# Designing a nanobody against the Prp protease

The target is the ribosomal processing cysteine protease Prp from Erysipelotrichaceae, and the binder is a 124-residue nanobody.

Target sequence: MIYVYLNQKDRQIGSVKITGHADSTTETLDLVCAEVSAVSVGILNAIDTLCEGSCLIQMESGFVSIEVQSNSDTLQIILKTLVIQLETIINTNKKYIKMIRREV

Starting nanobody: QVQLVESGGGLVQAGDSLRLACAASGITSSIKEIGWFRQAPGKEREYIARILWRKDKAYYADSVKGRYTISRDNAKNTAYLQMNSLKPEDTANYYCAARVGSYSGRRPILYTYWGQGTQVTVSS

Modelled complex:
């Protein structure tokens, strides 16, 4: 099971954490893991290119953590794009991936 | 292709200051950022601070904000960690590390190159 943890305050994303996307037990779950990995890594590189240094990144197999350290309107658009991409994956894969939203 | 060497550790008293250096050599143009980490015996490695290599922009963990300053000397390919108002709980082995290249899902390693560490001991 893939979990997406989203922390927000006043409609601004403070952090995104993604876990469980390195599980390879079935072909269907492998495809969902690959989709999640592709969009998450792509967004990490977009942040690195367009908003260099703005986030504290943690990364290991089946784990990505994005914590905002220097917020901007550009960064929020990038992070909201990630959330929309993950929601797109969730809409057709609800057995394999869930989003947990927290207002802080 | 990148080598990092820490220096400046030692024994100091609480309230003292200490300056660590992280000297980079090799293909230093590939470095995206330098991070400082610390690890006390029996504890997990802790992120402290990082500096963007090209923009000289620094970021800090909350645990050290206001007491530590990271900086860079472009001519010497060296990052510095200035540590002020040291406390016994700052006692640890301090490491610098370099992030190079783009993020990759196939090799999910954030910092590719690490120094050997330098010990900082703060007595009360």
């Amino acid at each position: 099971m893939i979990y997406v943890y989203l922390n927000q305050k006043d409609r601004q994303i403070g952090s995104v954490k993604i876990t469980g996307h390195a599980d390879s037990t079935t072909e269907t779950l492998d495809l969902v893991c690959a989709e999640v990995s592709a969009v998450s890594v792509g967004i990490l590189n977009a942040i690195d290119t367009l908003c260099e240094g703005s986030c504290l990144i943690q990364m290991e197999s089946g784990f990505v953590s994005i914590e905002v350290q220097s917020n901007s309107d550009t960064l929020q658009i990038i992070l909201k794009t990630l959330v929309i991409q993950l929601e797109t994956i969730i809409n057709t894969n609800k057995k394999y991936i869930k989003m947990i939203r927290r207002e802080v | 292709q990148v080598q990092l060497v820490e220096s400046g550790g030692g024994l100091v008293q609480a309230g003292d200051s200490l300056r660590l250096a992280c000297a980079a050599s090799g293909i230093t143009s590939s470095i995206k950022e330098i991070g400082w980490f610390r690890q006390a015996p029996g504890k997990e490695r802790e992120y402290i601070a990082r500096i963007l290599w090209r923009k000289d922009k620094a970021y800090y963990a909350d645990s050290v904000k206001g007491r530590y300053t990271i900086s860079r000397d472009n001519a010497k390919n060296t990052a510095y960690l200035q540590m002020n108002s040291l406390k016994p709980e700052d006692t640890a082995n301090y490491y610098c590390a370099a992030r190079v290249g783009s993020y990759s899902g196939r090799r999910p390693i954030l910092y590719t190159y690490w120094g050997q560490g330098t010990q900082v001991t703060v007595s009360s």

Numbering is sequential along each chain, with no antibody scheme applied. All structures are computed, and every gain, loss or tie is an estimate rather than a measurement.

The site on the target spans a helix (Val41, Leu44, Asn45, Asp48), a strand (Cys55 to Glu60) and nearby loop residues, including Glu52, Gly53 and Gln69. Initially, the nanobody's CDR2 covers the Gly53 loop, CDR3 reaches the helix and strand, and Lys32 and Arg99 form salt bridges with target Asp48. Each candidate edits the baseline, the best nanobody so far.

## 1. Tyr103Phe

With Tyr103Phe, predicted binding is essentially untouched. This CDR3 ring lies against target Leu44, Asn45, Asp48 and Ile57, and its backbone hydrogen-bonds to Asn45. Phenylalanine keeps all of this and also reaches target Met59, suggesting that the hydroxyl is dispensable.

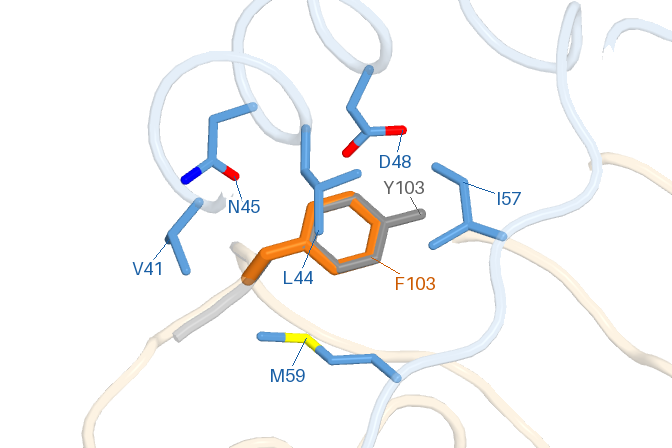
Tyr103Phe near target Leu44, Asn45, Asp48, Ile57 and Met59, with the old side chain gray, the new one orange and target residues blue. Here and below, any dashes link polar atoms that lie close in one sampled model; the text counts only contacts that most of the models share.

## 2. Arg50Glu

Introducing Arg50Glu is expected to lower binding sharply. In CDR2, arginine hydrogen-bonds to target Gln69 and the backbone of Gly53 and Cys55. Glutamate cannot donate such bonds to backbone carbonyls, which may be why the candidate has no reliable placement on the target.

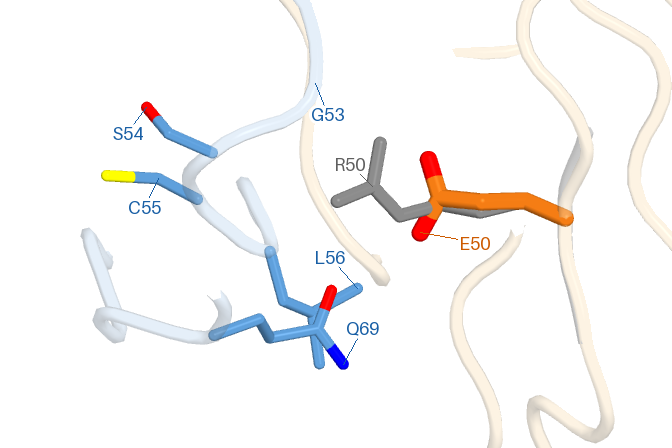
Arg50Glu laid onto the earlier pose, beside target Gly53, Cys55 and Gln69.

## 3. Leu110Ile

Against the baseline, Leu110Ile likely wins on predicted binding. This CDR3 leucine touches only target Ile57, whereas isoleucine also meets Gln58 and Met59. Its different branching seems to cover the strand better, and the edit is carried forward.

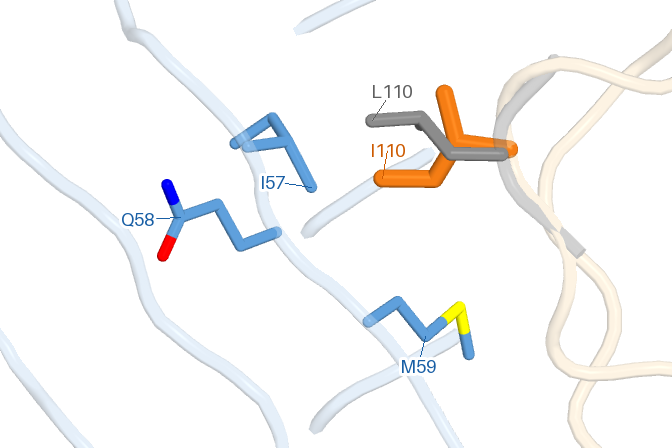
Leu110Ile beside target Ile57, Gln58 and Met59.

## 4. Arg50Pro

The computed verdict on Arg50Pro is greatly reduced binding. Proline rests against target Leu56 but makes none of arginine's hydrogen bonds, and binder Ile110 loses target Ile57 and Gln58. Since a neutral replacement also fares badly, the loss of arginine's donors plausibly explains both results here.

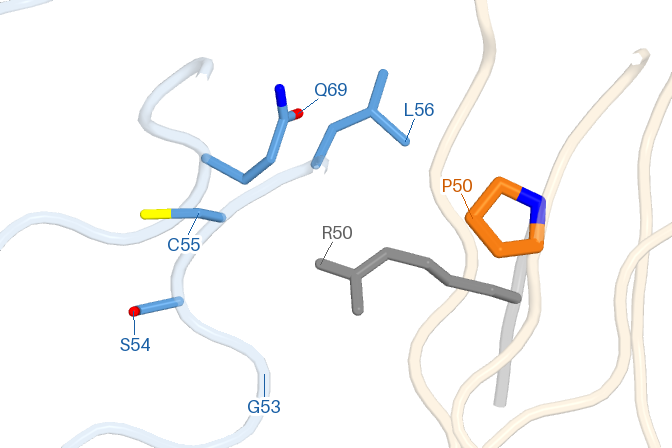
Arg50Pro with target Gly53, Cys55, Leu56 and Gln69.

## 5. Tyr103Arg

If Tyr103Arg were made, predicted binding would stay about level. Arginine gives up the ring's contacts and finds no lasting partner. The nanobody repositions, however: its Arg99 meets target Ile57 and its Thr112 hydrogen-bonds to the Met59 backbone, perhaps compensating.

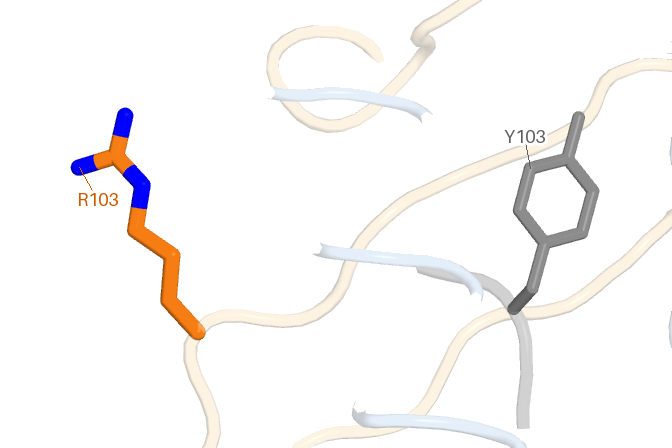
Tyr103Arg, with the old binder laid onto the new pose and no target residue close enough to draw.

## 6. Tyr103Lys

Introducing Tyr103Lys is expected to leave binding intact. Lysine also disengages, and the nanobody resettles with Arg99 against target Ile57 and Pro108 against target Asn45. The ring at 103 appears replaceable despite its broad contact. The baseline keeps tyrosine.

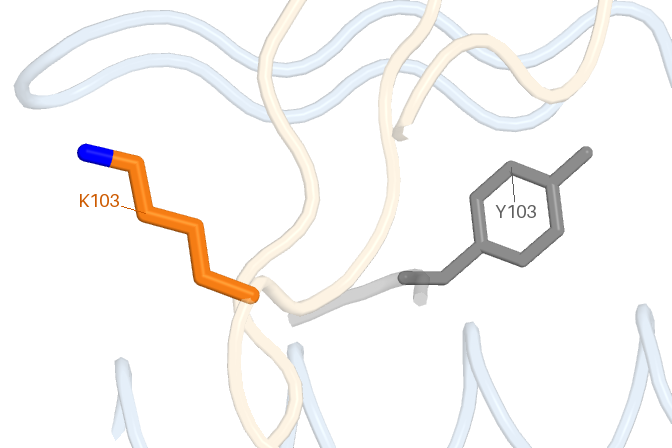
Tyr103Lys, with the old binder laid onto the new pose and no target residue within drawing range.

## 7. Tyr103Arg/Pro108Leu/Ile110Phe

Against the baseline, Tyr103Arg/Pro108Leu/Ile110Phe comes out ahead on predicted binding. As the nanobody moves, Arg103 leaves the interface, and position 108 trades target Met59, Glu60 and Ser61 for a light brush with Val41 and Asn45. Position 110 switches from the strand to target Val41, Leu44 and Asn45, taking over part of the old tyrosine's helix patch. Binder Thr112 gains a backbone hydrogen bond with target Met59.

Tyr103Arg alone is neutral, but the other edits are not isolated, so the credit belongs to the set. All three are carried forward.

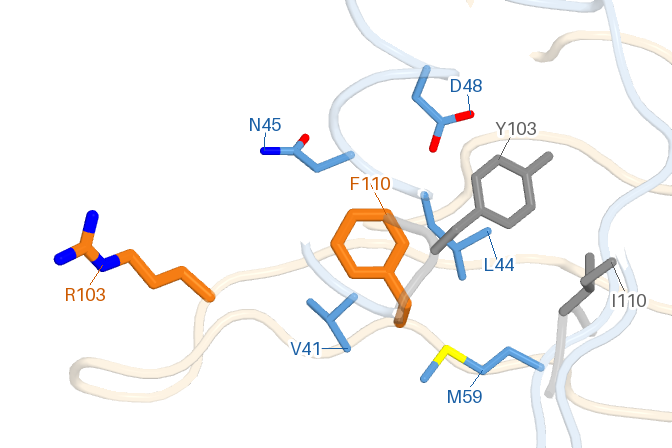
Ile110Phe and Tyr103Arg with target Val41, Leu44, Asn45, Asp48 and Met59, the old binder laid onto the new pose.

## 8. Leu52Phe

The computed verdict on Leu52Phe is unchanged binding. Either CDR2 side chain lies against target Glu52 and Gly53, though binder Lys55 loses some contact with Glu52. This polar loop seems to offer a larger hydrophobe nothing extra.

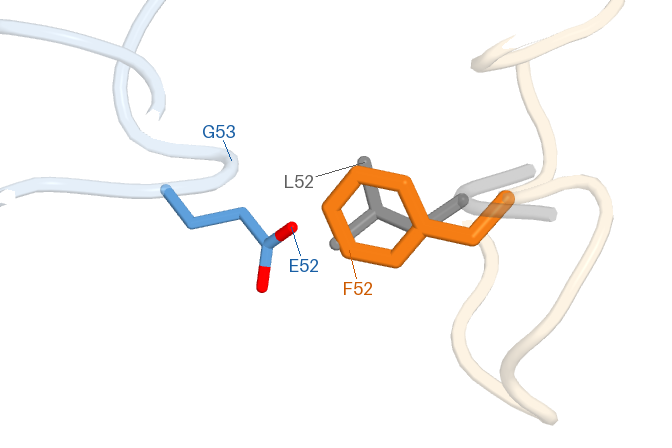
Leu52Phe beside target Glu52 and Gly53.

## 9. Arg99Ile

If Arg99Ile were made, predicted binding would be badly compromised. This CDR3 arginine pairs with target Asp48 and leans on Ile57, while isoleucine holds neither. The nanobody shifts, and its Leu52 and Lys55 lose packing with target Glu52. A new salt bridge from framework Arg45 to target Glu60 apparently cannot compensate.

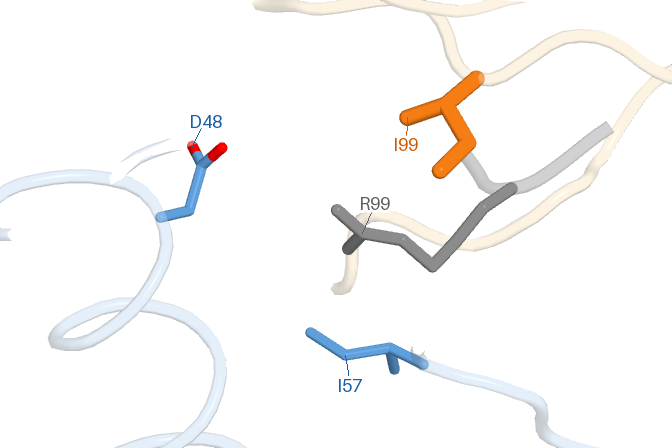
Arg99Ile with target Asp48 and Ile57.

## 10. Lys32Arg

Introducing Lys32Arg should leave predicted binding much as it is. In CDR1, arginine preserves the salt bridge to target Asp48 and adds a hydrogen bond to Asn45. Either positive side chain seems to serve.

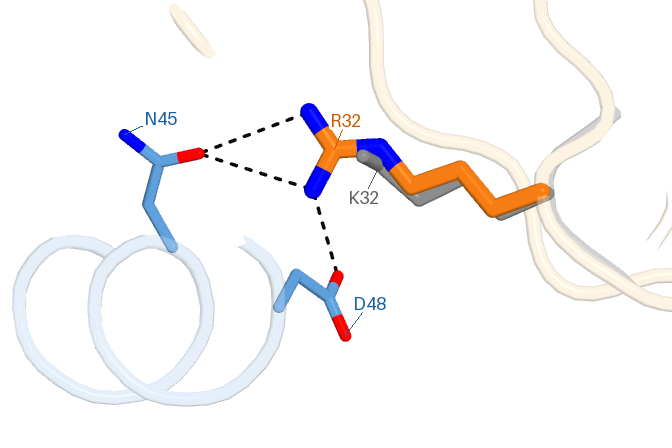
Lys32Arg beside target Asn45 and Asp48.

## 11. Lys32Arg/Glu33Ile/Phe110Leu

Against the baseline, Lys32Arg/Glu33Ile/Phe110Leu loses heavily on predicted binding. No dependable complex emerges to inspect. Lys32Arg is tolerated alone, so suspicion falls on removing the ring from the target helix, on replacing CDR1's Glu33 (which has no stable target contact), or on the combination.

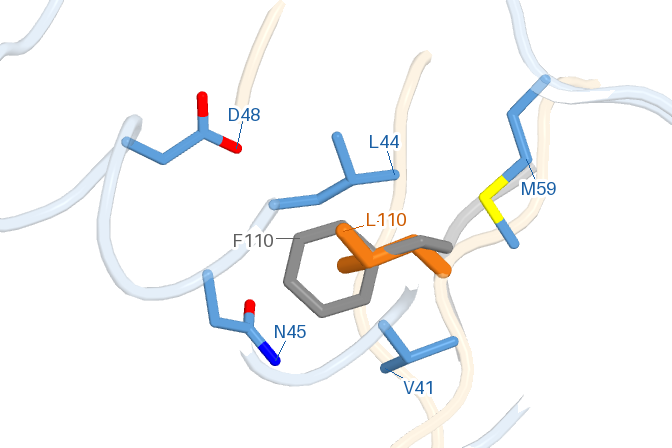
Phe110Leu with target Val41, Leu44, Asn45, Asp48 and Met59.

## 12. Lys32Arg/Tyr59Trp/Phe110Gly

The computed verdict on Lys32Arg/Tyr59Trp/Phe110Gly is roughly unchanged binding. In an altered pose, Arg32 only grazes target Asp48, Gly110 gives up the helix, and binder Thr112 loses its bonds to target Met59. In CDR2, tryptophan keeps tyrosine's contact with target Gly53, adds Gln69 and hydrogen-bonds to Ser70. Framework Tyr47 also bonds to target Gln69. These gains may offset the losses, so the ring at 110 is not required in every setting.

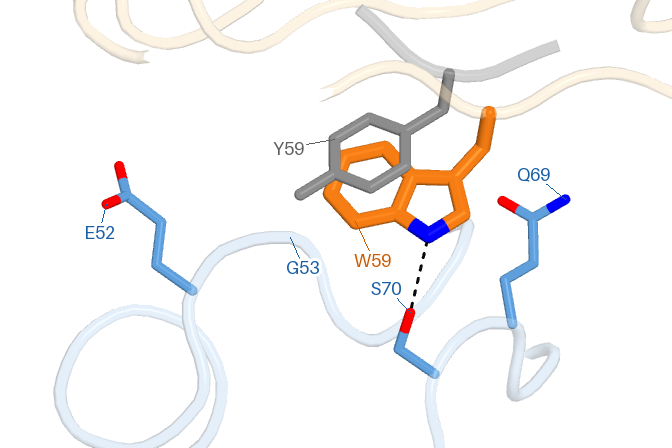
Tyr59Trp with target Glu52, Gly53, Gln69 and Ser70.

## 13. Arg99Leu

If Arg99Leu were made, predicted binding would improve. Leucine gives up the salt bridge to target Asp48 but, unlike isoleucine, stays against Ile57. Binder Phe110 now reaches target Asp48, the Leu108 backbone hydrogen-bonds to target Asn45, and Tyr59 bonds to the target's Gly53 backbone.

Both replacements remove the charge, so shape probably separates them: leucine branches farther from the backbone and may reach Ile57 more easily. This edit joins the baseline.

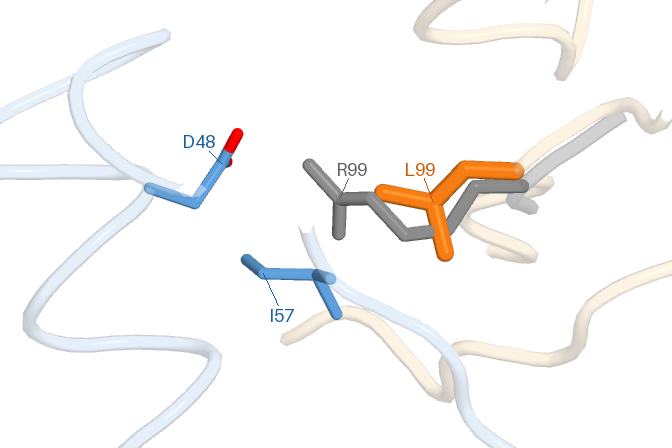
Arg99Leu with target Asp48 and Ile57.

## 14. Thr112Trp

Introducing Thr112Trp is predicted to weaken binding greatly. This CDR3 threonine hydrogen-bonds to the target's Met59 backbone. Tryptophan instead lies against target Leu56 and Gln58 and bonds to the Ile57 backbone, while binder Arg50 loses its bonds to target Cys55 and Gln69. Candidate 12 tolerates losing the Met59 bonds, so the wider disturbance from the bulky ring may matter more.

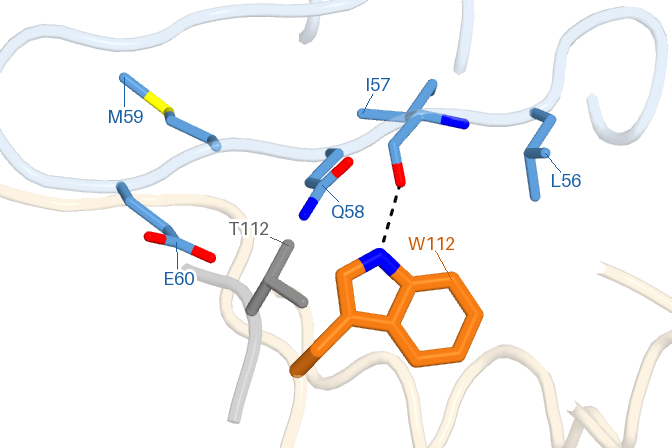
Thr112Trp along the target strand from Leu56 to Glu60.

## 15. Tyr59Ala

Against the baseline, Tyr59Ala falls far behind on predicted binding. Tyrosine bonds to the target's Gly53 backbone and rests on Gln69, which alanine scarcely reaches. Binder Arg50 again loses its bonds to target Cys55 and Gln69. A large ring here may support that network, consistent with tryptophan being tolerated in candidate 12.

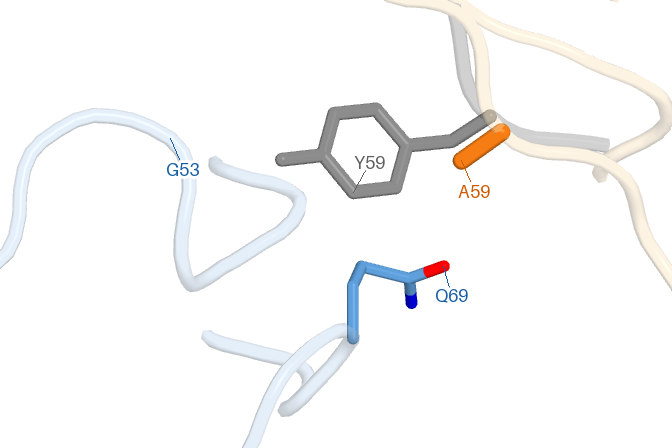
Tyr59Ala with target Gly53 and Gln69.

## 16. Arg107Tyr

The computed verdict on Arg107Tyr is no real change in binding. Both CDR3 side chains touch target Asn45, suggesting that this contact needs no charge.

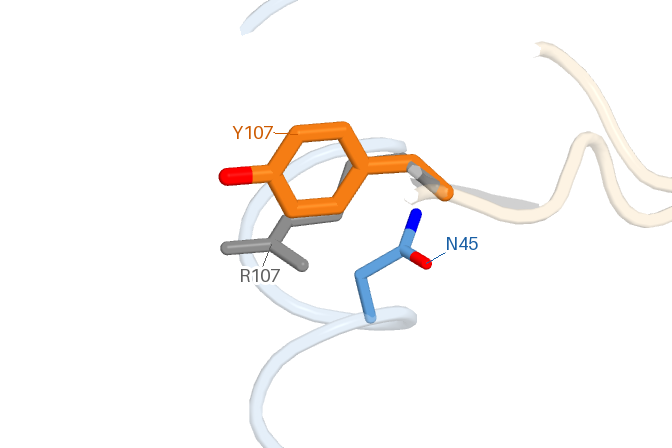
Arg107Tyr beside target Asn45.

## 17. Arg50Glu

If Arg50Glu were made in the current baseline, predicted binding would be severely compromised. Arginine still bonds to target Gly53, Cys55 and Gln69, and also touches Leu56. With glutamate there is again no credible docking, so the remodelled CDR3 does not appear to relieve the need for arginine.

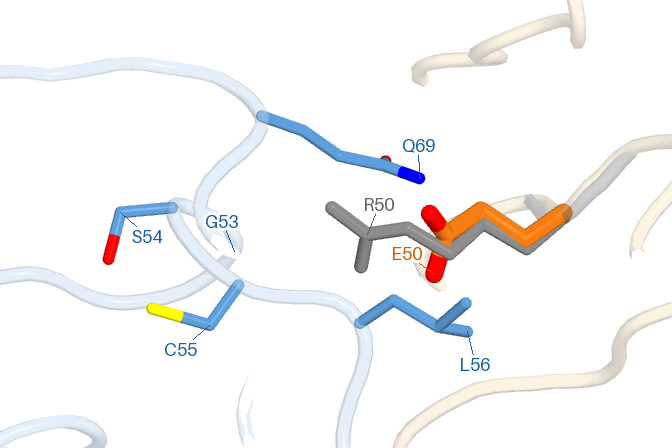
Arg50Glu laid onto the preceding baseline's pose, near target Gly53, Cys55, Leu56 and Gln69.

## 18. Leu108Ile

Introducing Leu108Ile is expected to preserve binding. The hydrogen bond to target Asn45 comes from the CDR3 backbone and survives the swap, which probably explains the tie.

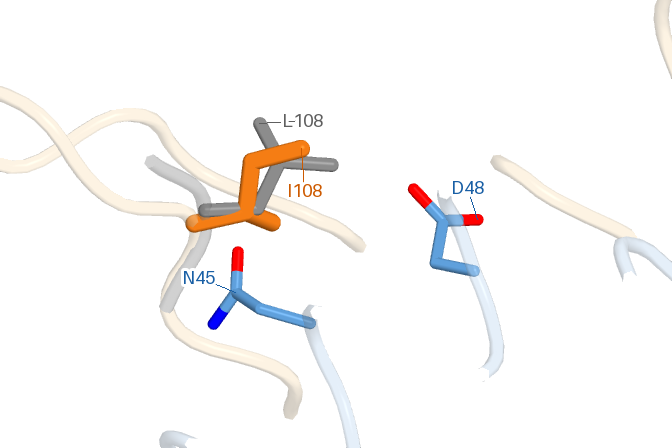
Leu108Ile near target Asn45 and Asp48.

## 19. Tyr111Arg

Against the baseline, Tyr111Arg likely ties on predicted binding. This CDR3 tyrosine rests on target Glu60. Arginine forms no salt bridge with it and only skims Met59, so the position seems to contribute little.

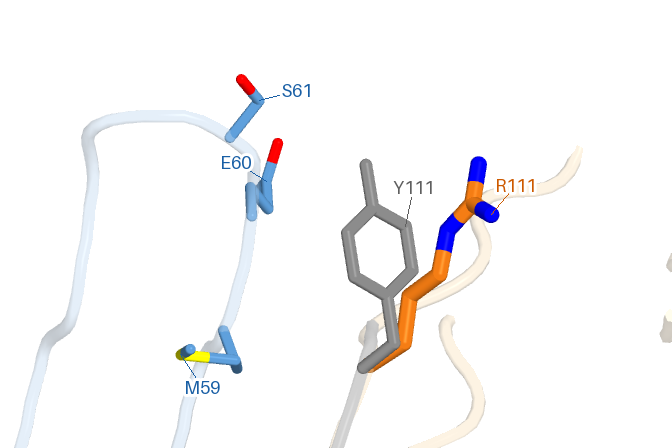
Tyr111Arg near target Met59, Glu60 and Ser61.

## The best design

Candidate 13 is the overall best, with a confidently modelled interface and predicted binding far above the start. It carries Arg99Leu/Tyr103Arg/Pro108Leu/Leu110Phe, all in CDR3.

Final nanobody: QVQLVESGGGLVQAGDSLRLACAASGITSSIKEIGWFRQAPGKEREYIARILWRKDKAYYADSVKGRYTISRDNAKNTAYLQMNSLKPEDTANYYCAALVGSRSGRRLIFYTYWGQGTQVTVSS

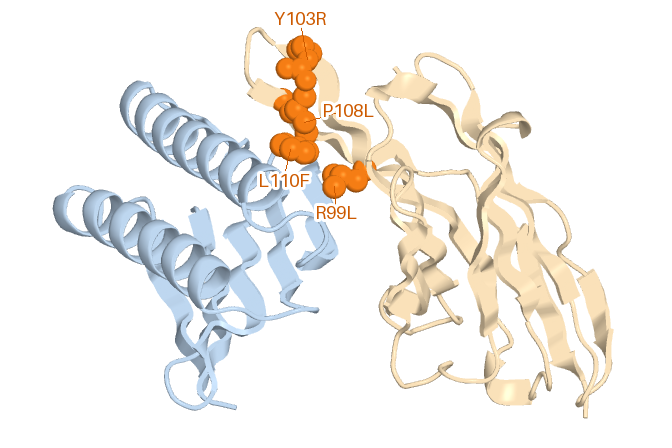
The final complex, with the target pale blue, the binder pale orange and side chains that differ from the start as orange spheres.

## What this target wants

The predictions favor arginine at binder position 50, hydrogen-bonding to target Gly53, Cys55 and Gln69, with a large aromatic beside it at 59. In CDR3 they favor leucine at 99 against target Ile57, and a small residue such as threonine at 112 along the Met59 backbone. Phenylalanine at 110 covers target Leu44, Asn45, Asp48 and Met59, although its benefit is seen only alongside Arg103 and Leu108. Lysine or arginine at 32 suits target Asp48.

Binder positions 52, 103, 107, 108 and 111 tolerate the single swaps tried. The predictions argue against glutamate or proline at 50, alanine at 59, isoleucine at 99, tryptophan at 112 and the Lys32Arg/Glu33Ile/Phe110Leu combination. They do not reward an added contact when it comes at the cost of Arg50's hydrogen bonds.